The target is a HIT domain-containing protein from Agaricomycotina, a large group of fungi. HIT stands for histidine triad, the motif that gives this protein family its name. The binder is a minibinder of 65 residues, built mainly from two helices.

Target sequence: MTSFILRSVQDRPSSYPPIDKSCTFCRIIADKSEAFVVYEDDQCMAFLDIYPLRRGHCLLIPKQHYARLADLPPELGEAMGRALPRITKAINEATGNPDLNVVCNQGYAQAVHHVHWHLVPAPIFDDGSTLSVANKLSKSSPNKKHSGKKEAEAPTHKFMLRGEMANRDFLDDDDAKVLVEKIRSKL

Starting binder sequence: MSEKEKILKEAEEELEKAEKKLEKVKEDLKKEEGDEDKAMKDAIKADSINILIEELKRIIDYLSQ

Backbone model:
Amino acid sequence: MTSFILRSVQDRPSSYPPIDKSCTFCRIIADKSEAFVVYEDDQCMAFLDIYPLRRGHCLLIPKQHYARLADLPPELGEAMGRALPRITKAINEATGNPDLNVVCNQGYAQAVHHVHWHLVPAPIFDDGSTLSVANKLSKSSPNKKHSGKKEAEAPTHKFMLRGEMANRDFLDDDDAKVLVEKIRSKL
Amino acid sequence: MSEKEKILKEAEEELEKAEKKLEKVKEDLKKEEGDEDKAMKDAIKADSINILIEELKRIIDYLSQ
Repeated sequence: MTSFILRSVQDRPSSYPPIDKSCTFCRIIADKSEAFVVYEDDQCMAFLDIYPLRRGHCLLIPKQHYARLADLPPELGEAMGRALPRITKAINEATGNPDLNVVCNQGYAQAVHHVHWHLVPAPIFDDGSTLSVANKLSKSSPNKKHSGKKEAEAPTHKFMLRGEMANRDFLDDDDAKVLVEKIRSKL
Repeated sequence: MSEKEKILKEAEEELEKAEKKLEKVKEDLKKEEGDEDKAMKDAIKADSINILIEELKRIIDYLSQ
């Protein structure tokens, strides 16, 4: 164990808080086998959300424990800011979906108290379009019905507004392995 | 009922379901002493449900304009 290095980090005056052993994301940083990691550098990492809104939903976190975005040191914010567009592009290409929301909750609606950005692919309708109030209200289908039995009831499209909570489940490990490799190949 | 009204009704129903599920997960978290794996998964689940709730609220807001 490199206790000398850990001791010097733990003894630093308040600029960077120590690793929080009770933090869900600190556990993942310490043992990456607990997550499906899609991106990592010296300062941050991204991995699949285990309870995704839609396929490709990722979390981007700093590797040091800060509960609030406002307390993030500038150099960690810079590292995450450089990584964010690259990871987003990889998700877009891997899922074939160009639309995505980036969300960071601070305090309000924040259930894990370690800074994280949600990268959430937008829902896709049967005609391949993203969710749009105008598209939905127009009822326009640009082609014949979306083909392929696997996509006849595209779950993210058809069930987003109906049954969304009933149809959500934890990330499937076998699909996660495929998805991780696909996202990594687009970095 | 117009298509807009149908979609709004569905979004409001899903929002209510998501909010109820969130409260259940929060109650479960209060009771999960000593089961670190369960608490970890439920914390992530609560966090993800919060994101869904905000998405549904945005949809309702768009449809209410």

The site on the target is mixed. T24, F25 and I28 offer a greasy patch on a helix, with R27 beside them. Loops add Y51, L53, R54 and the stretch from A109 to V112, while H116 and H118 bring polar, ring-shaped side chains. R168 adds another positive charge near the edge. The binder's second helix does most of the work here, with D37 pairing with R27, D47 reaching the histidines and E55 pairing with R54. The first helix lies along the target's later residues, around L161 and M165.

Every structure and every effect on binding described here is computed, not measured, and any of it could be wrong.

The first step makes two changes in helix 2, L52E and Y62E. With L52E + Y62E, the binder appears, by prediction, to bind the target more tightly. L52 packs against the target's L53, E164, M165 and R168. E52 gives up E164 but forms a salt bridge with R168, and opposite charges meeting there may help. Y62 rests on V133, while E62 rests on A134 instead. The two changes come together, so neither can claim the gain alone. Both are carried forward into the parent sequence.

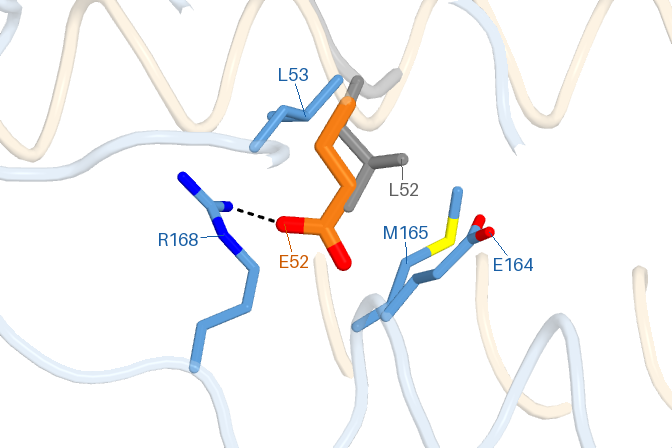
Close-up of L52E, with the old side chain in gray, the new one in orange and the target's L53, E164, M165 and R168 in blue. The close-ups each come from a single predicted structure, whose polar contacts are dashed; a bond that most other predictions lack is treated as absent in the text.

The next step combines K4Y, in helix 1, with E52Q, in helix 2. Tried together, they leave binding to the target steady, per model. K4 packs on the target's L137, and Y4 finds no lasting contact. Q52 loses the salt bridge and the touch on M165, but it still packs on L53 and hydrogen-bonds to R168. That remaining polar link may be why losing the charge costs so little. The parent sequence stays as it was.

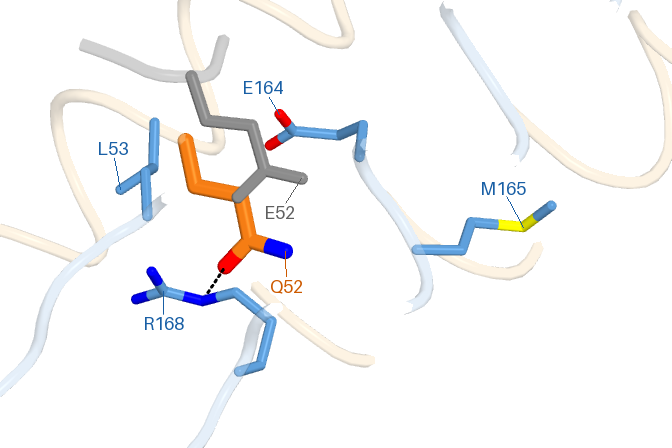
Close-up of E52Q, with the target's L53, E164, M165 and R168.

Now D47Y joins L63I, both in helix 2. The D47Y + L63I variant's affinity for the target is estimated to be far lower than that of the parent sequence. D47 is a hub: its side chain hydrogen-bonds to the backbone of A111 and V112 and to the side chains of H116 and H118. L63 simply packs on V133. With both changes, the model no longer places the binder with confidence, so there are no new contacts to read. Tyrosine is bulkier than aspartate and lacks its negative charge, which may be the problem, though the pair isn't separated here. Neither change is kept.

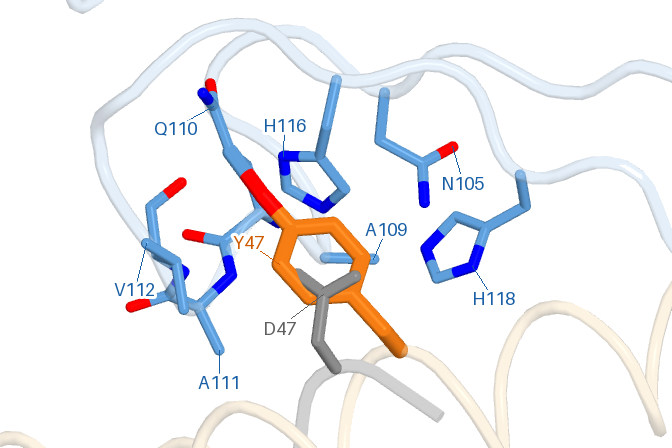
Close-up of D47Y, with the target's N105, A109, Q110, A111, V112, H116 and H118.

I51R and E52R sit side by side in helix 2. Against this target, the pair is predicted to be unfavorable. I51 packs on V103 and H118, and R51 still covers both while adding L53. E52 loses its salt bridge with R168, and R52 instead hydrogen-bonds to the backbone of M160 and L161. Swapping a negative charge for a positive one near R168 is a plausible cost, but I51R could share the blame. The parent sequence is unchanged.

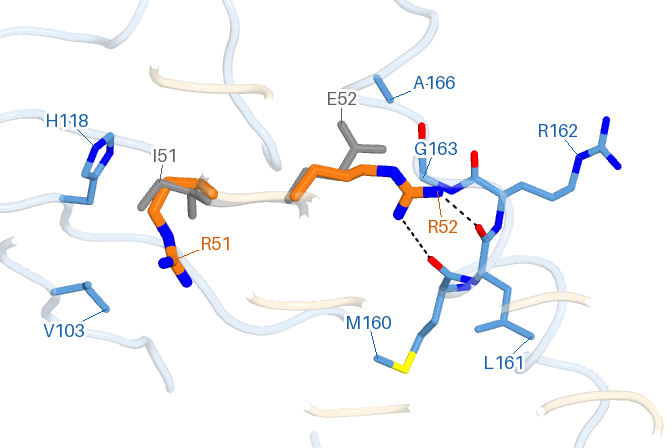
Close-up of I51R and E52R, with the target's V103, H118, M160, L161, R162, G163 and A166.

Next come K30W, in helix 1, and K45L, in helix 2. K30W + K45L probably impairs binding, according to the model. Position 30 has no steady contact with the target before or after. K45 packs on Y51, and so does L45. Farther along the helix, E62 and L63 lose their contacts with A134 and V133. These small differences don't really explain the result. Both changes are dropped.

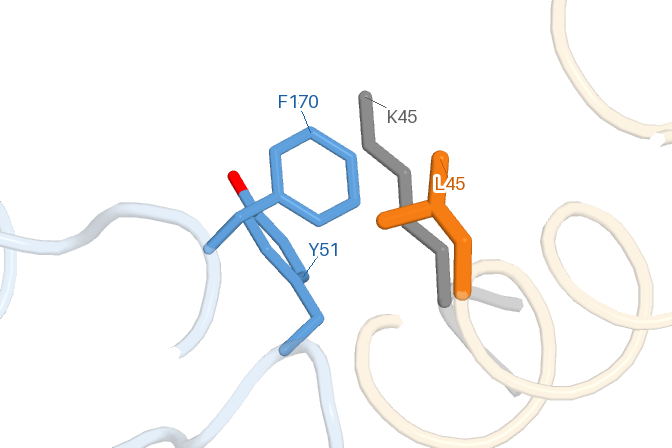
Close-up of K45L, with the target's Y51 and F170.

This step pairs E33Y, in the loop between the helices, with A46I, in helix 2. With E33Y + A46I, the binder is predicted to bind the target just as tightly. Position 33 makes no steady contact in either form. A46 only grazes A111, while I46 packs on it properly. Elsewhere, I59 gains L131, but M40 loses I28 and K41 loses F170. The larger side chain's gain may simply be offset by those losses. The parent sequence stands.

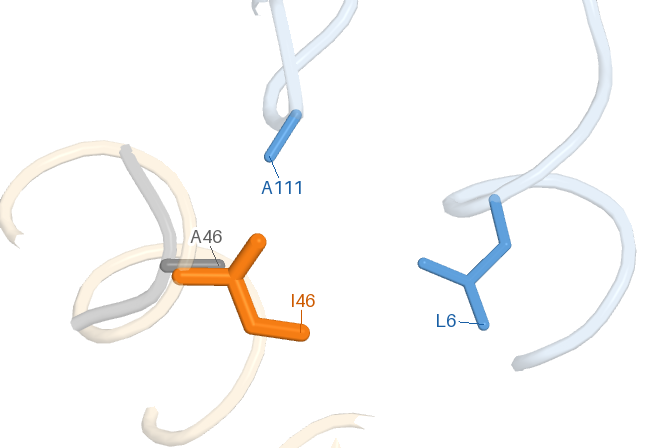
Close-up of A46I, with the target's L6 and A111.

E10F, in helix 1, is tried with I49L, in helix 2; binding to the target holds steady, per model. E10 lies against K158 and L161, and F10 keeps L161 while picking up R162 and M165. I49 lightly touches Y51 and R168, whereas L49 packs on Y51 alone. Meanwhile I7 loses H157 and K41 loses F170. Extra greasy surface may be gained in one place and lost in another. Neither change is carried forward.

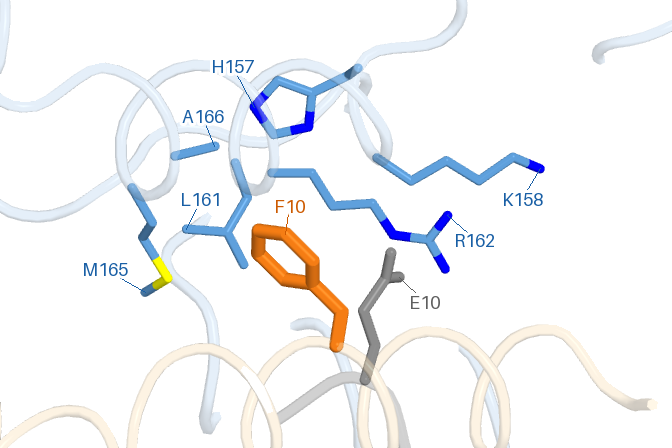
Close-up of E10F, with the target's H157, K158, L161, R162, M165 and A166.

The next pair is I7L, in helix 1, and E54Q, in helix 2. The I7L + E54Q variant's affinity for the target is estimated to be higher than that of the parent sequence. I7 packs on H157, while L7 only brushes K158. E54 has no steady contact, but Q54 forms a hydrogen bond with N105, and I51 now reaches L53 too. The new hydrogen bond is a reasonable explanation, though the step doesn't separate the two changes. Both join the parent sequence.

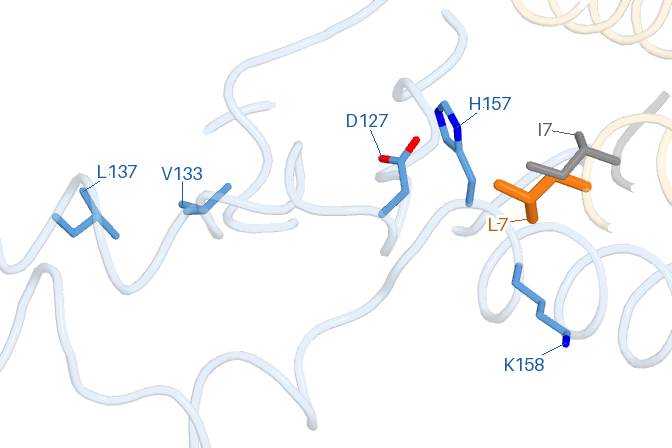
Close-up of I7L, with the target's D127, V133, L137, H157 and K158.

A43I and N50L both add greasy bulk to helix 2. Against the target, they are predicted to have no effect. A43 skims T24, A111 and V112, and I43 packs on all three. N50 hydrogen-bonds to the backbone of A109; L50 loses that bond but packs on A109 and A111. Better packing may make up for the missing hydrogen bond. The parent sequence is kept.

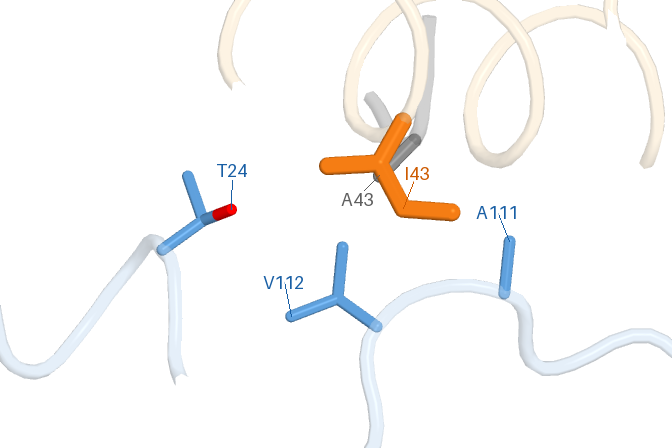
Close-up of A43I, with the target's T24, A111 and V112.

Helix 2 changes again with I44M and D47H. Together, I44M + D47H probably impairs binding, and the predicted drop is large. M44 packs on T24, F25 and I50, just as I44 does. H47 keeps its hydrogen bonds to H116 and H118 but loses those to the backbone of A111 and V112, and it now presses on L59 and V112. Losing aspartate's negative charge is a likely cost, since histidine can't supply it. Both changes are discarded.

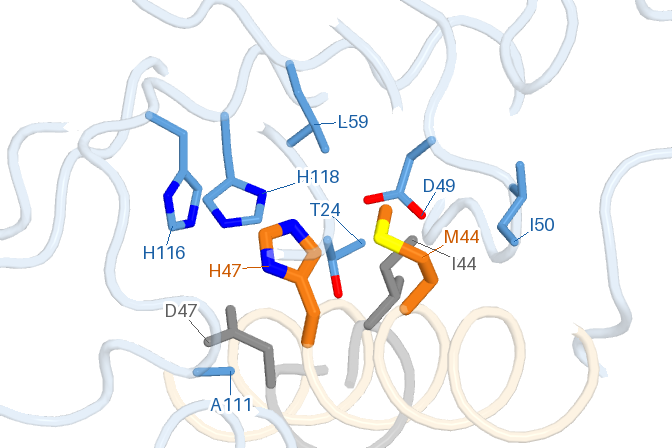
Close-up of I44M and D47H, with the target's T24, D49, I50, L59, A111, H116 and H118.

I44M returns, this time beside K21R in helix 1. With K21R + I44M, the binder is predicted to bind the target just as tightly. K21 hydrogen-bonds to Y51 despite sitting near the like-charged R168. R21 loses that bond and stays near R168. M44 again matches I44's contacts, as might be expected from two greasy side chains of similar size. That shifts suspicion for the previous step toward D47H. The parent sequence doesn't change.

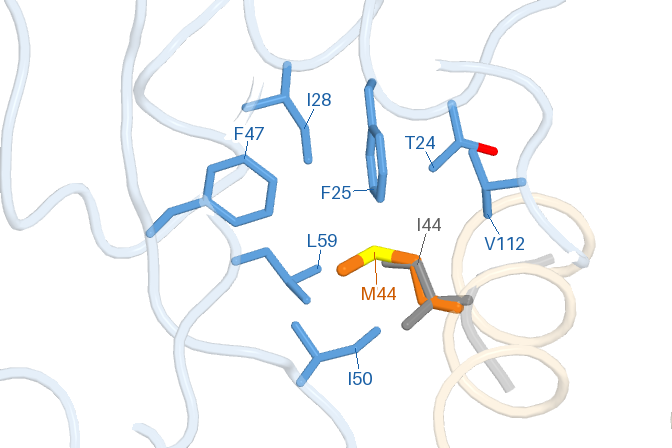
Close-up of I44M, with the target's T24, F25, I28, F47, I50, L59 and V112.

Tried next are A46F and E62I, both in helix 2; binding to the target drops, per model. F46 packs on A109 and A111, where A46 barely meets A111, and I62 lightly touches L131. The whole binder shifts, though. The backbone of E36 loses its hydrogen bond to R27, M40 loses I28 and K45 loses F170. Phenylalanine may be too large for this spot, but E62I can't be ruled out. Neither is kept.

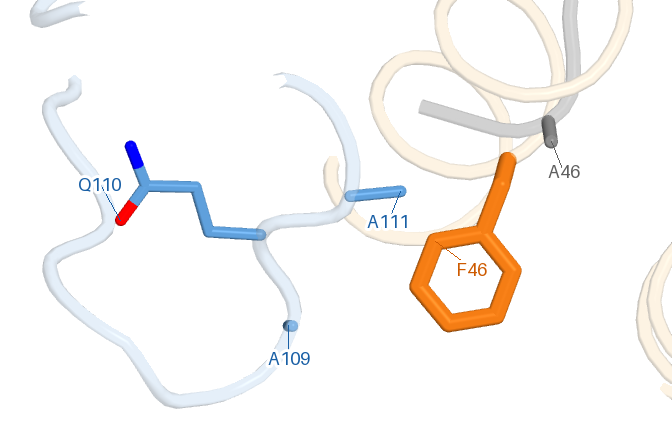
Close-up of A46F, with the target's A109, Q110 and A111.

K45R and A46G are neighbors in helix 2. The K45R + A46G variant's affinity for the target is estimated to be lower than that of the parent sequence. R45 packs on Y51 and F170 as K45 does, and G46 grazes A111 much like A46. The losses are nearby: E36's backbone bond to R27 and K41's contact with F170. Glycine makes helices more flexible, which could contribute. The parent sequence stays in place.

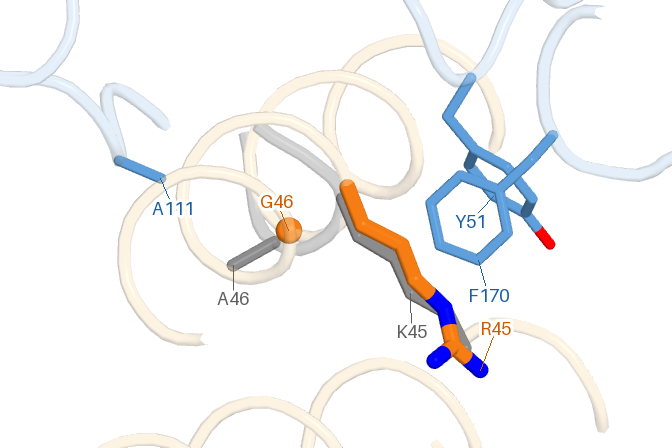
Close-up of K45R and A46G, with the target's Y51, A111 and F170.

M40A trims helix 2 while A43I fills it out. Against the target, the pair is predicted to make no difference. M40 packs on T24, R27 and I28, but A40 reaches only T24. I43 packs on A111 and V112, where A43 has only light contacts. Bulk added at one position may compensate for bulk removed at the other. Neither change is carried forward.

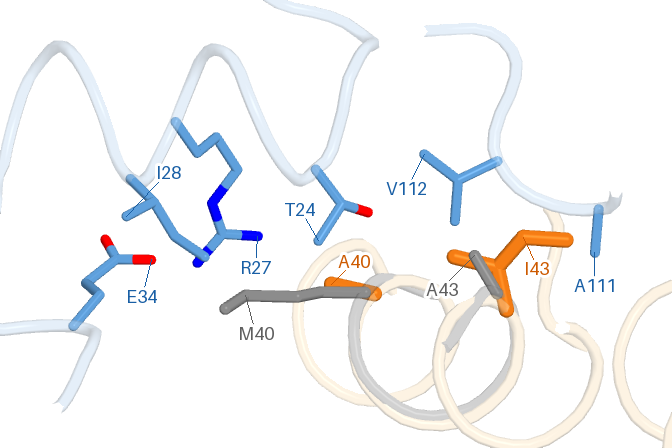
Close-up of M40A and A43I, with the target's T24, R27, I28, E34, A111 and V112.

E33A, in the loop, is paired with L56V, in helix 2. E33A + L56V probably makes no difference to binding, per model. E33 lightly touches S3 and L6, and A33 lets them go. L56 grazes L161, while V56 packs on M165. Both positions have only slight contacts to begin with, so there may be little to lose. The parent sequence remains.

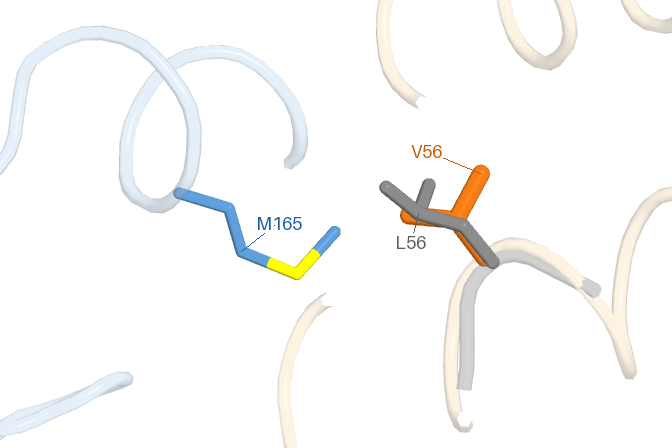
Close-up of L56V, with the old binder laid onto the new pose and the target's M165 shown.

E14R, in helix 1, comes with E55M, in helix 2. With E14R + E55M, the binder appears, by prediction, to bind the target far less tightly. E14 has no steady contact, but E55 holds a salt bridge with R54. The model can't settle on a reliable pose for the new pair. Methionine has no charge to offer R54, which may matter most, though E14R isn't tested alone. Both changes are dropped.

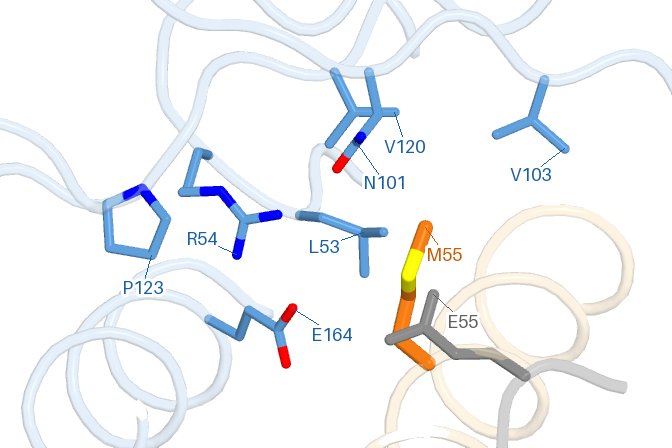
Close-up of E55M, with the target's L53, R54, N101, V103, V120, P123 and E164.

The overall best design carries I7L, L52E, E54Q and Y62E, and it is predicted to bind more tightly than the starting binder.

Final binder sequence: MSEKEKLLKEAEEELEKAEKKLEKVKEDLKKEEGDEDKAMKDAIKADSINIEIQELKRIIDELSQ

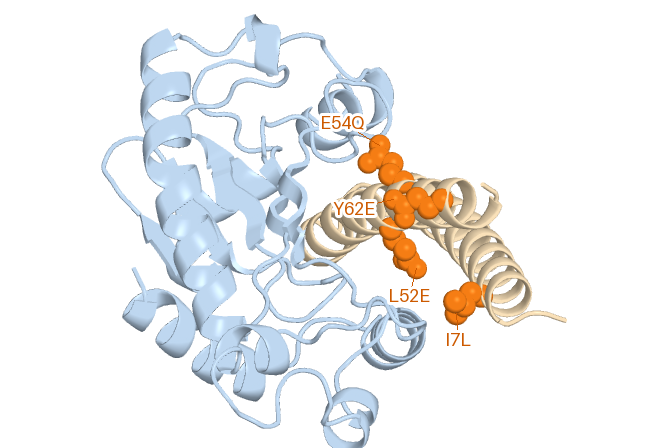
The whole final complex, with the target in pale blue, the binder in pale orange and the side chains that differ from the start as orange spheres.

What does this target want from a binder? The predictions favor a second helix that matches its mix of charged, polar and greasy surface. Position 47 has the clearest message: keep aspartate, which meets both the histidines and the nearby backbone. Tyrosine and histidine both appear in steps with large predicted losses. Glutamate at 55, facing R54, also looks valuable, although its replacement was tested only alongside another change. D37 pairs with R27 throughout but is never varied, so its importance is inferred from contacts alone.

Near R168, position 52 favors glutamate and seems to accept glutamine, while arginine belongs to a losing pair. Glutamine at 54 can reach N105 and is part of a winning pair. Greasy side chains suit 44, where isoleucine and methionine look interchangeable, and probably 51, against V103 and H118. Positions 40 and 43 appear to tolerate changes in size, at least when one shrinks as the other grows. Position 50 seems to accept either asparagine or leucine.

At 46, alanine and isoleucine look acceptable, while phenylalanine and glycine each appear in a weaker pair. Lysine at 45 is the safer choice, since both replacements fall in losing pairs, though the contacts don't show why. The broader lesson is to protect the charged and polar partnerships first: added packing often leaves predicted binding unchanged, and it doesn't reliably make up for losing them.